# Shaping a minibinder against an archaeal thioesterase domain

Our target was a thioesterase domain-containing protein from Archaea. Its binding site combined an exposed β-strand with a neighbouring helix and loops rich in hydrophobic side chains.

Here is the target: MLEELPPLRETMTVQLTRRVDFPMLDLAGIAFYPRIFDLAHRFFEESWEVMCGVDYPHILTEMNIGFPIVSIKSNFHAPLKYGDIVTATIWISKIGGKSCTWQYEFHNQNEQLLWTSEQITVCVDMVNMESIVIPEILRKGLEECNNER

And here is the starting minibinder, 76 residues long: SPLIKFELNVLLEDGTIELHVNTLEDGDAIYRAEKYDFETKKTEYFEYLVENANYSPFNPGPAFEKVDEIIKKVRQ

At the start, the binder's first strand paired with the target's strand from Val70 to Phe76. A binder loop placed Phe58 against target Pro68, Met126 and Met129, and the helix that followed lay across the target's surface from Phe32 to Phe37.

Every structure here, and every verdict on binding, came from computation rather than measurement. Each trial edited the best design so far, which I'll call the template.

## The paired strand and its flanking contacts

Trial 1 combined I4D and I71W, and predicted binding was reduced. On the binder's strand, Ile4 had only grazed target Ile69 and Val70, while on its helix, Ile71 had rested against target Tyr33. The variant could not be placed reliably on the target, so we can't tell whether the new charge or the bulky ring was responsible.

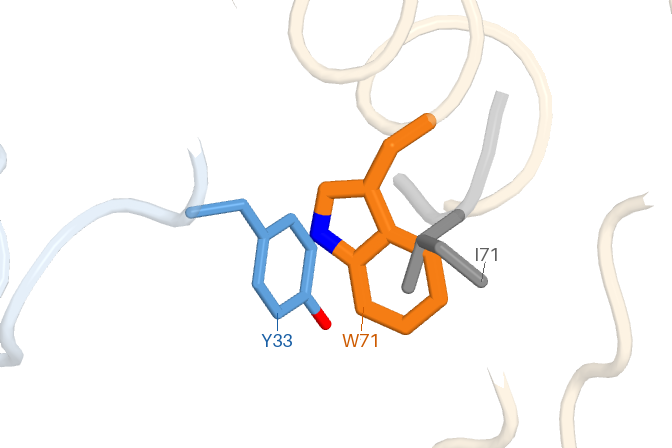
The I71W edit beside target Tyr33, with the old side chain in gray, the new one in orange and the target's residues in blue. Each close-up shows one of several predicted models, with close polar atoms joined by dashes; the discussion ignores those that don't recur across predictions.

Trial 2, F58S with E65Q, scored below the template. Binder Phe58 had covered the target's proline and methionine patch, and binder Glu65 had formed a salt bridge with target Arg35. No dependable model of the complex emerged. Losing the aromatic ring was a plausible cause, although the edits weren't separated.

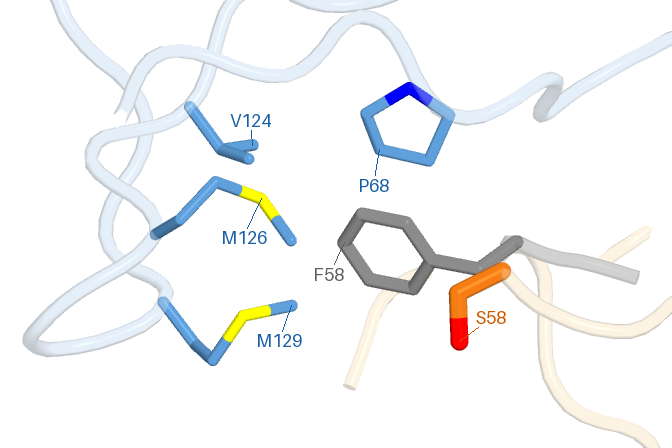
The F58S edit with target Pro68, Val124, Met126 and Met129.

In trial 3, I4L and K5E left predicted binding essentially unchanged. The new leucine leaned on target Val70. Binder Glu5 kept the backbone hydrogen bond to target Ile72 but lost the one to Val70, and binder Pro57 slipped off target Pro68. These gains and losses may have cancelled.

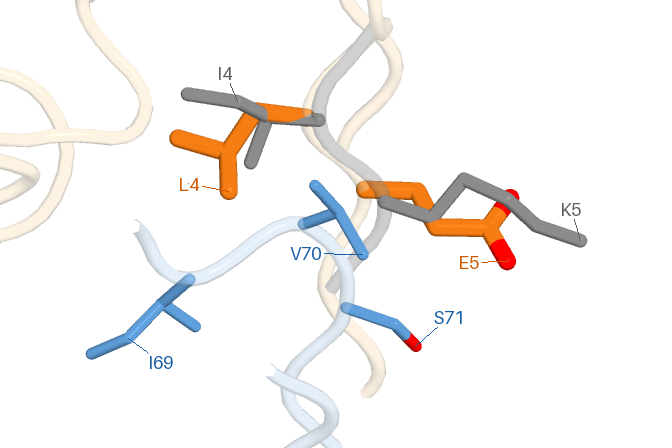
The K5E and I4L edits along target Ile69, Val70 and Ser71.

Trial 4 paired I4L with L11P and scored about level with the template. Binder Leu4 met target Ile69 and Val70. Proline, which has no amide hydrogen to donate, gave up position 11's backbone bond to target Phe76 and nestled against that residue instead.

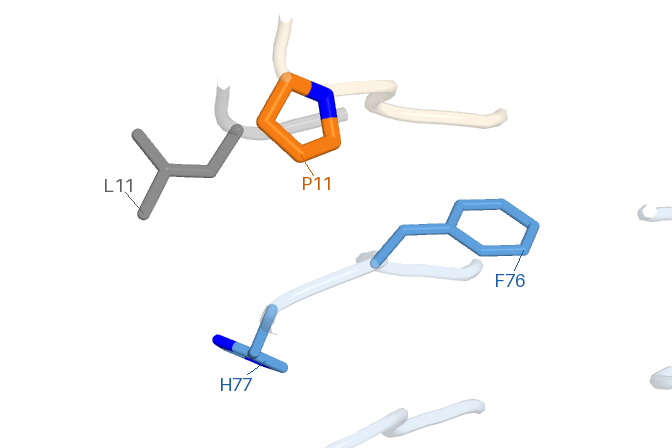
The L11P edit near target Phe76 and His77.

With K5R and E65N in trial 5, predicted affinity held steady. Arginine preserved the bonds to target Val70 and Ile72, as you might expect when the backbone makes them. Asparagine gave up the salt bridge to target Arg35 and only brushed Pro34, suggesting that the bridge contributed little.

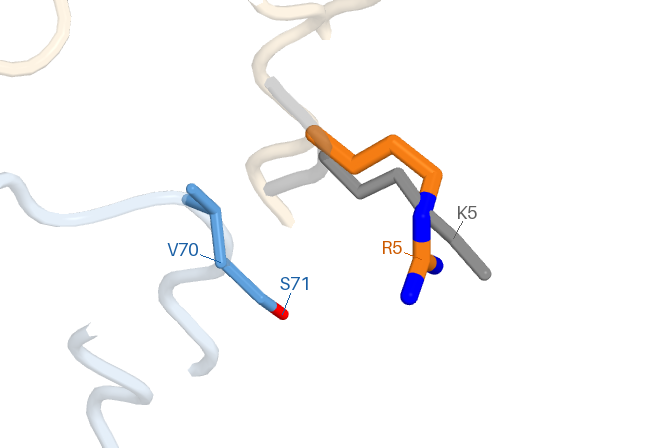
The K5R edit beside target Val70 and Ser71.

Trial 6 introduced F58Y and E65K, and predicted affinity decreased. Tyrosine added a hydroxyl where binder Phe58 had met a nonpolar patch, and lysine put a positive charge where binder Glu65 had faced target Arg35. Either could have hurt, but there was no trustworthy bound structure to examine.

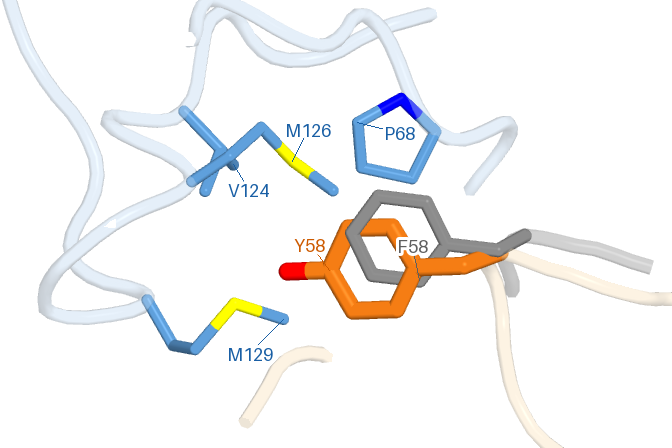
The F58Y edit with target Pro68, Val124, Met126 and Met129.

Trial 7 made a single helix edit, D68E, and predicted binding stayed about the same. Aspartate had touched target Phe32, Tyr33 and Pro34, whereas the longer glutamate kept only Phe32. Apparently this position could spare the other contacts.

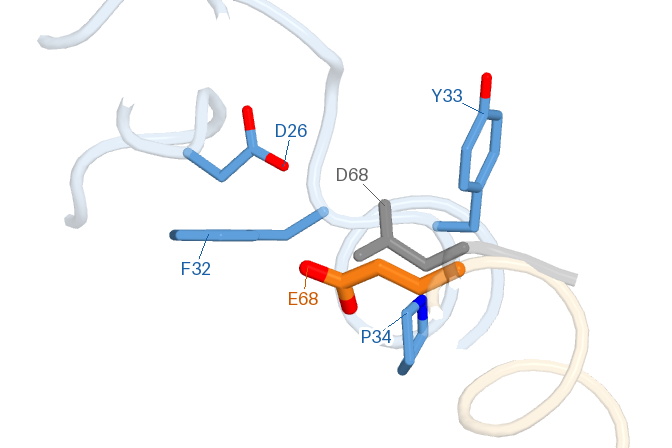
The D68E edit near target Asp26, Phe32, Tyr33 and Pro34.

Trial 8, K5R with E65H, scored alongside the template. Binder position 5 kept its backbone pairing, and histidine stayed against target Pro34 without the bridge to Arg35. Binder Leu8 also lost touch with target Ser74. The starting design remained our template.

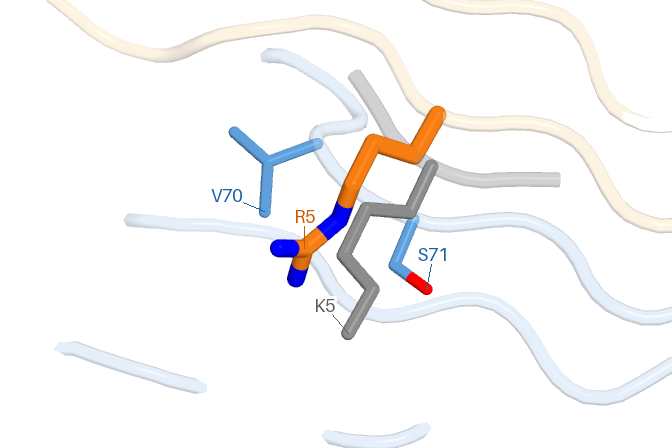
The K5R edit opposite target Val70 and Ser71.

Trial 9 brought F6I and V10I to the strand, and predicted binding was greatly improved. Yet their partners stayed the same: position 6 met target Ile72, and position 10 met target Tyr33 and Phe76. Binder Leu8 even lost its contact with target Ser74, so the contacts don't explain the gain. Perhaps β-branched isoleucine suited the strand at position 6, or its extra carbon filled space at position 10. Both edits entered the template.

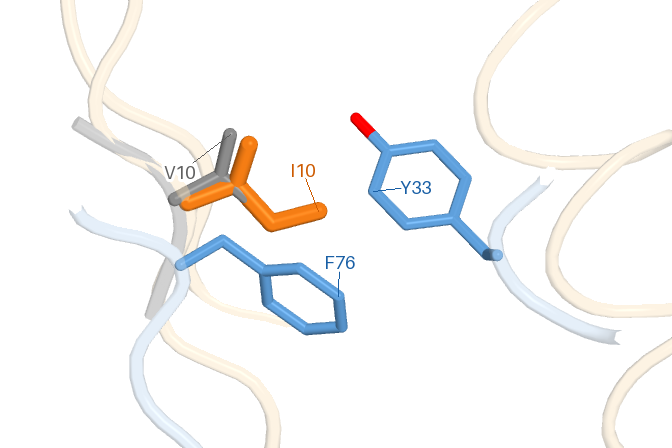
The V10I edit with target Tyr33 and Phe76.

## The loop and the face of the helix

In trial 10, F58Y and E65D reduced predicted binding. Tyrosine still lay against target Pro68, Met126 and Met129, while aspartate lost the bridge to target Arg35 and scarcely reached Pro34. Binder Val67 picked up target Tyr33. Since losing that bridge had been tolerated before, I suspect the hydroxyl on a hydrophobic patch, though tyrosine was never tested alone.

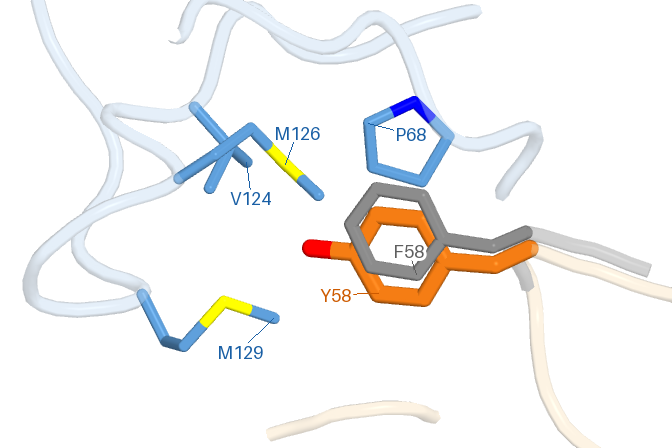
The F58Y edit facing target Pro68, Val124, Met126 and Met129.

Trial 11 tried F64L, with no appreciable change in predicted affinity. On the binder's helix, phenylalanine had spanned target Pro34, Phe37 and Ile72, and the smaller leucine retained only Phe37. The ring's broader reach seemed to be worth little.

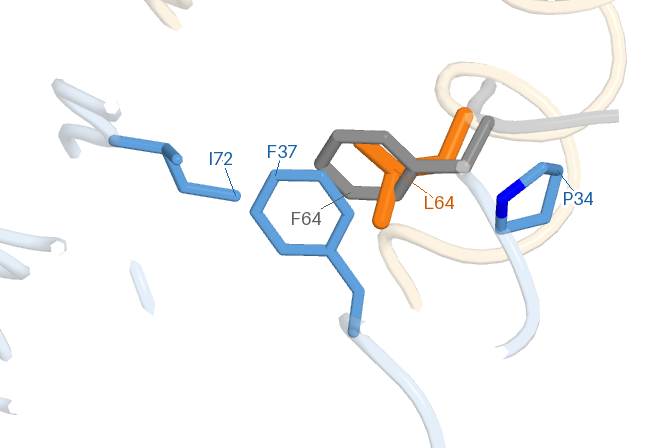
The F64L edit among target Pro34, Phe37 and Ile72.

E65Q and D68H, in trial 12, scored much like the template. Binder Asp68 had touched only target Pro34 in this template. Histidine also reached target Asp26, Ile30, Phe32 and Tyr33, and hydrogen-bonded to the backbone of Ala31. Glutamine kept target Pro34 but lost the salt bridge. Notice that a wider footprint brought no net gain.

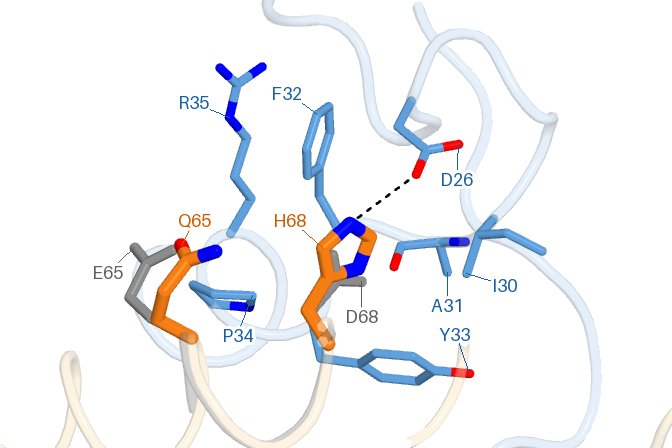
The D68H and E65Q edits with target Asp26 and the stretch from Ile30 to Arg35.

Trial 13 combined I10V with F64H, and predicted affinity decreased. Valine still met target Tyr33 and Phe76, but neighbouring binder Leu11 lost its backbone bond to Phe76. Histidine kept target Pro34 and Phe37 while losing Ile72, and binder Asp68 gained target Phe32. The smaller valine may have loosened the strand's end, though histidine could share the blame.

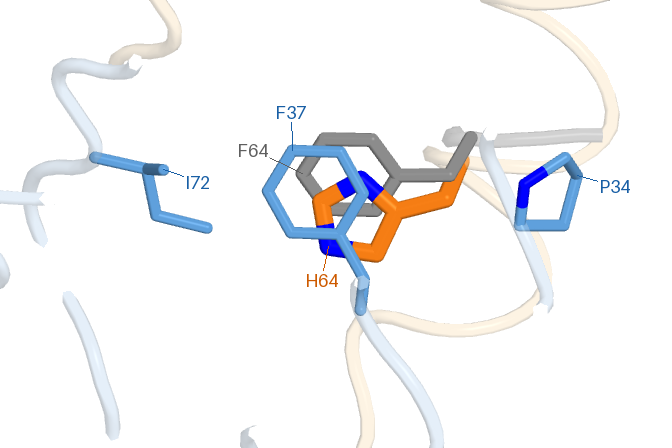
The F64H edit beside target Pro34, Phe37 and Ile72.

Trial 14, F58I with I71V, scored far below the template. In the binder's loop, isoleucine lost both target methionines and hardly reached Pro68. On the helix, valine left target Tyr33 and merely skimmed Ile30. Both replacements were hydrophobic, so size and shape probably mattered at one or both positions.

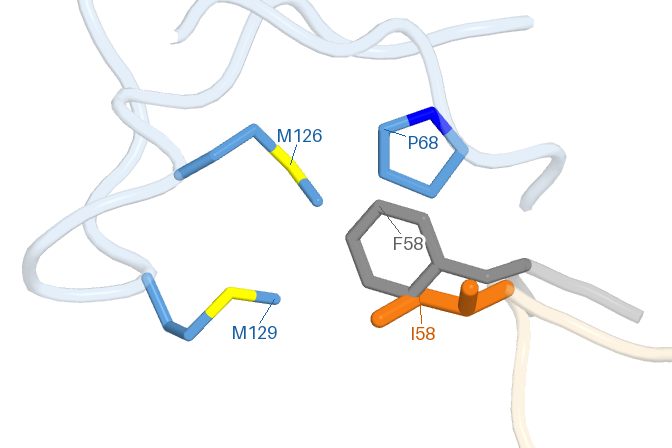
The F58I edit with target Pro68, Met126 and Met129.

## Where strand and helix meet the target

Predicted binding was about unchanged by the next pair of edits, E7D and I71A, in trial 15. Aspartate lost glutamate's contact with target Lys73 but preserved the backbone bonds to Ile72 and Ser74. Alanine still touched target Tyr33, while binder Leu8 gained target Ser74 and binder Asp68 gained target Phe32. Tolerance of so small a residue at position 71 pointed to F58I as the likelier cause of the preceding loss.

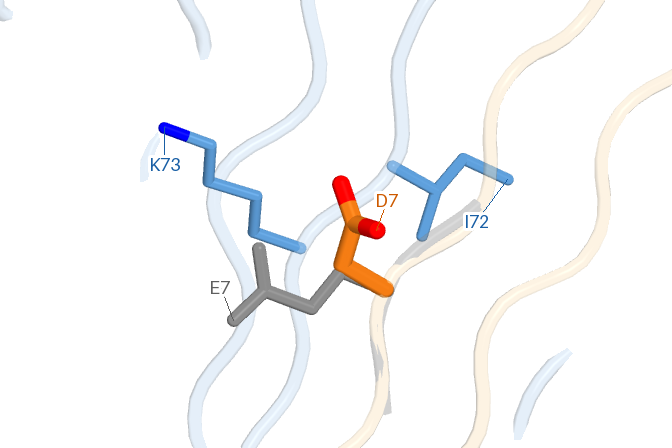
The E7D edit beside target Ile72 and Lys73.

Trial 16 placed P60L at the beginning of the binder's helix, and predicted affinity increased sharply. Proline had no consistent target contact in this template, whereas leucine reached target Ile69. Binder Asp68 also gained target Phe32. The longer side chain probably buried hydrophobic surface that proline had left uncovered, and P60L was carried forward.

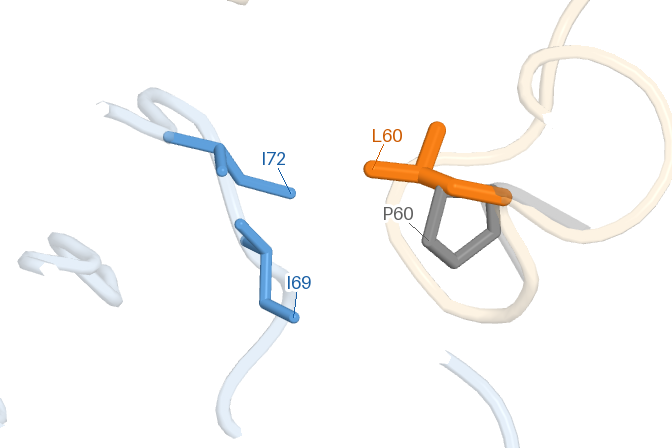
The P60L edit near target Ile69 and Ile72.

In trial 17, I4M and D68S scored roughly even with the new template. Methionine settled against target Val70, which isoleucine had only grazed, while binder Pro2 lost its contact there. Serine kept target Phe32 but let go of Tyr33 and Pro34. Both positions again appeared permissive.

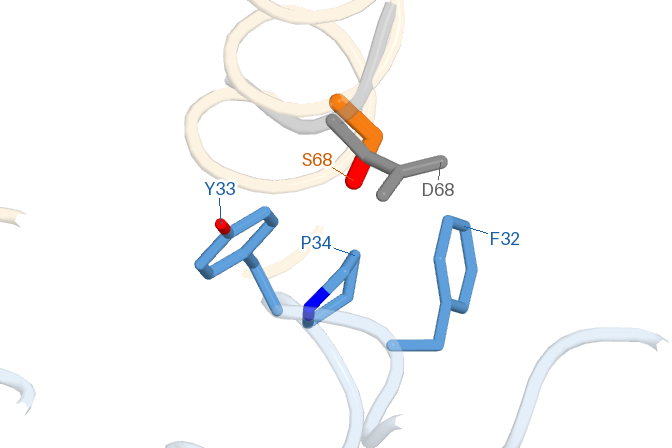
The D68S edit with target Phe32, Tyr33 and Pro34.

Trial 18 joined I6M with F64D, and predicted binding was improved. Methionine kept target Ile72 and extended to Phe37. Aspartate gave up the ring's contacts with target Pro34 and Ile72 and sat against Tyr33, Arg35 and Phe37. It hydrogen-bonded to target Tyr33 and to the backbone of Ile36, Phe37 and Asp38. Those backbone groups lay at the start of a target helix, where free amide hydrogens typically welcome a carboxylate.

The surroundings shifted too. Binder Asn59, Leu60 and Ile71 gained target His41, Ile72 and Phe32, respectively. Binder Ile10 lost target Tyr33, and binder Glu65 lost target Pro34 and Arg35. My reading is that aspartate capped the helix while methionine took over some hydrophobic packing, but neither edit was isolated. Both went into the template.

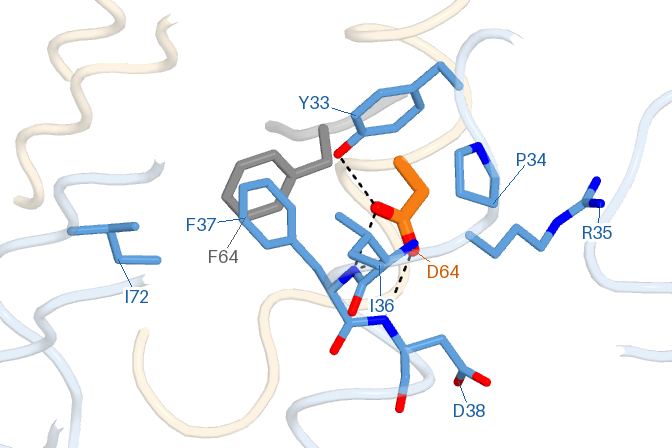
The F64D edit with target Tyr33 through Asp38, and Ile72.

Trial 19 tested L11K, and predicted affinity was effectively unchanged. Lysine made the same backbone bond to target Phe76 as leucine had, suggesting that the side chain mattered little. The template kept leucine.

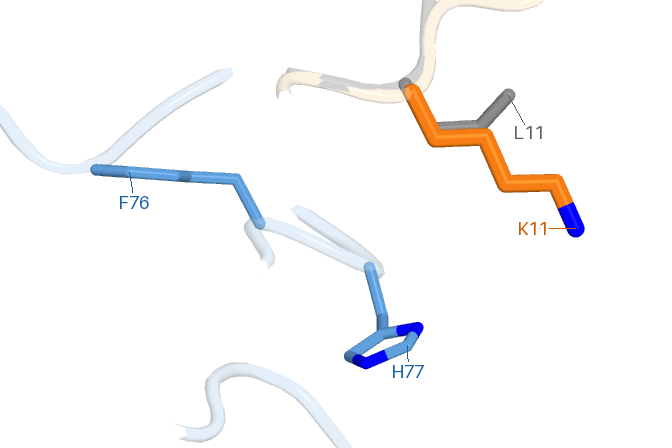
The L11K edit beside target Phe76 and His77.

## The interface as a whole

The best design came from trial 18 and scored far above the start, with a confidently predicted interface. Relative to the starting sequence, it carried F6M, V10I, P60L and F64D.

Here is its sequence: SPLIKMELNILLEDGTIELHVNTLEDGDAIYRAEKYDFETKKTEYFEYLVENANYSPFNLGPADEKVDEIIKKVRQ

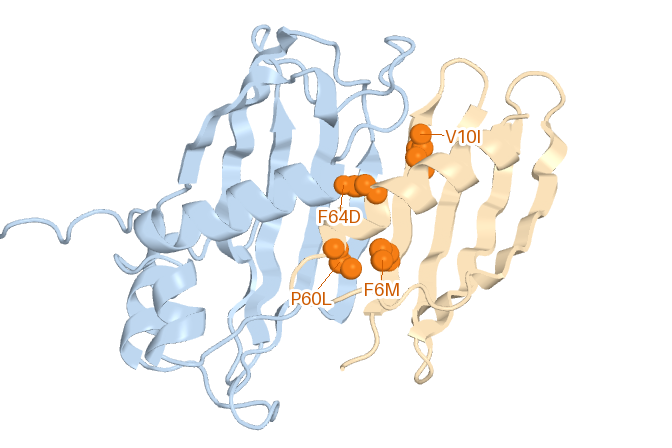
The final complex, with the target in pale blue, the binder in pale orange and the side chains that differ from the start as orange spheres.

So what did this target want? The predictions favored a strand whose backbone, at binder positions 5, 7, 9 and 11, paired with target Val70 through Phe76. Between those positions sat hydrophobic side chains, with binder Met6 against target Phe37 and Ile72, and binder Ile10 against target Phe76.

Beyond the strand, they favored binder Phe58 on the target's proline and methionine patch, and binder Leu60 against target Ile69, the clearest gain from a single edit. With Met6 present, they favored binder Asp64 at the start of the target's helix. Binder positions 4, 5, 11, 65 and 68 accepted several side chains, and the salt bridge to target Arg35 appeared dispensable.

Above all, the predictions argued against replacing Phe58: every variant that did so scored lower, though each carried a second edit. They also disfavored I4D with I71W, and I10V with F64H.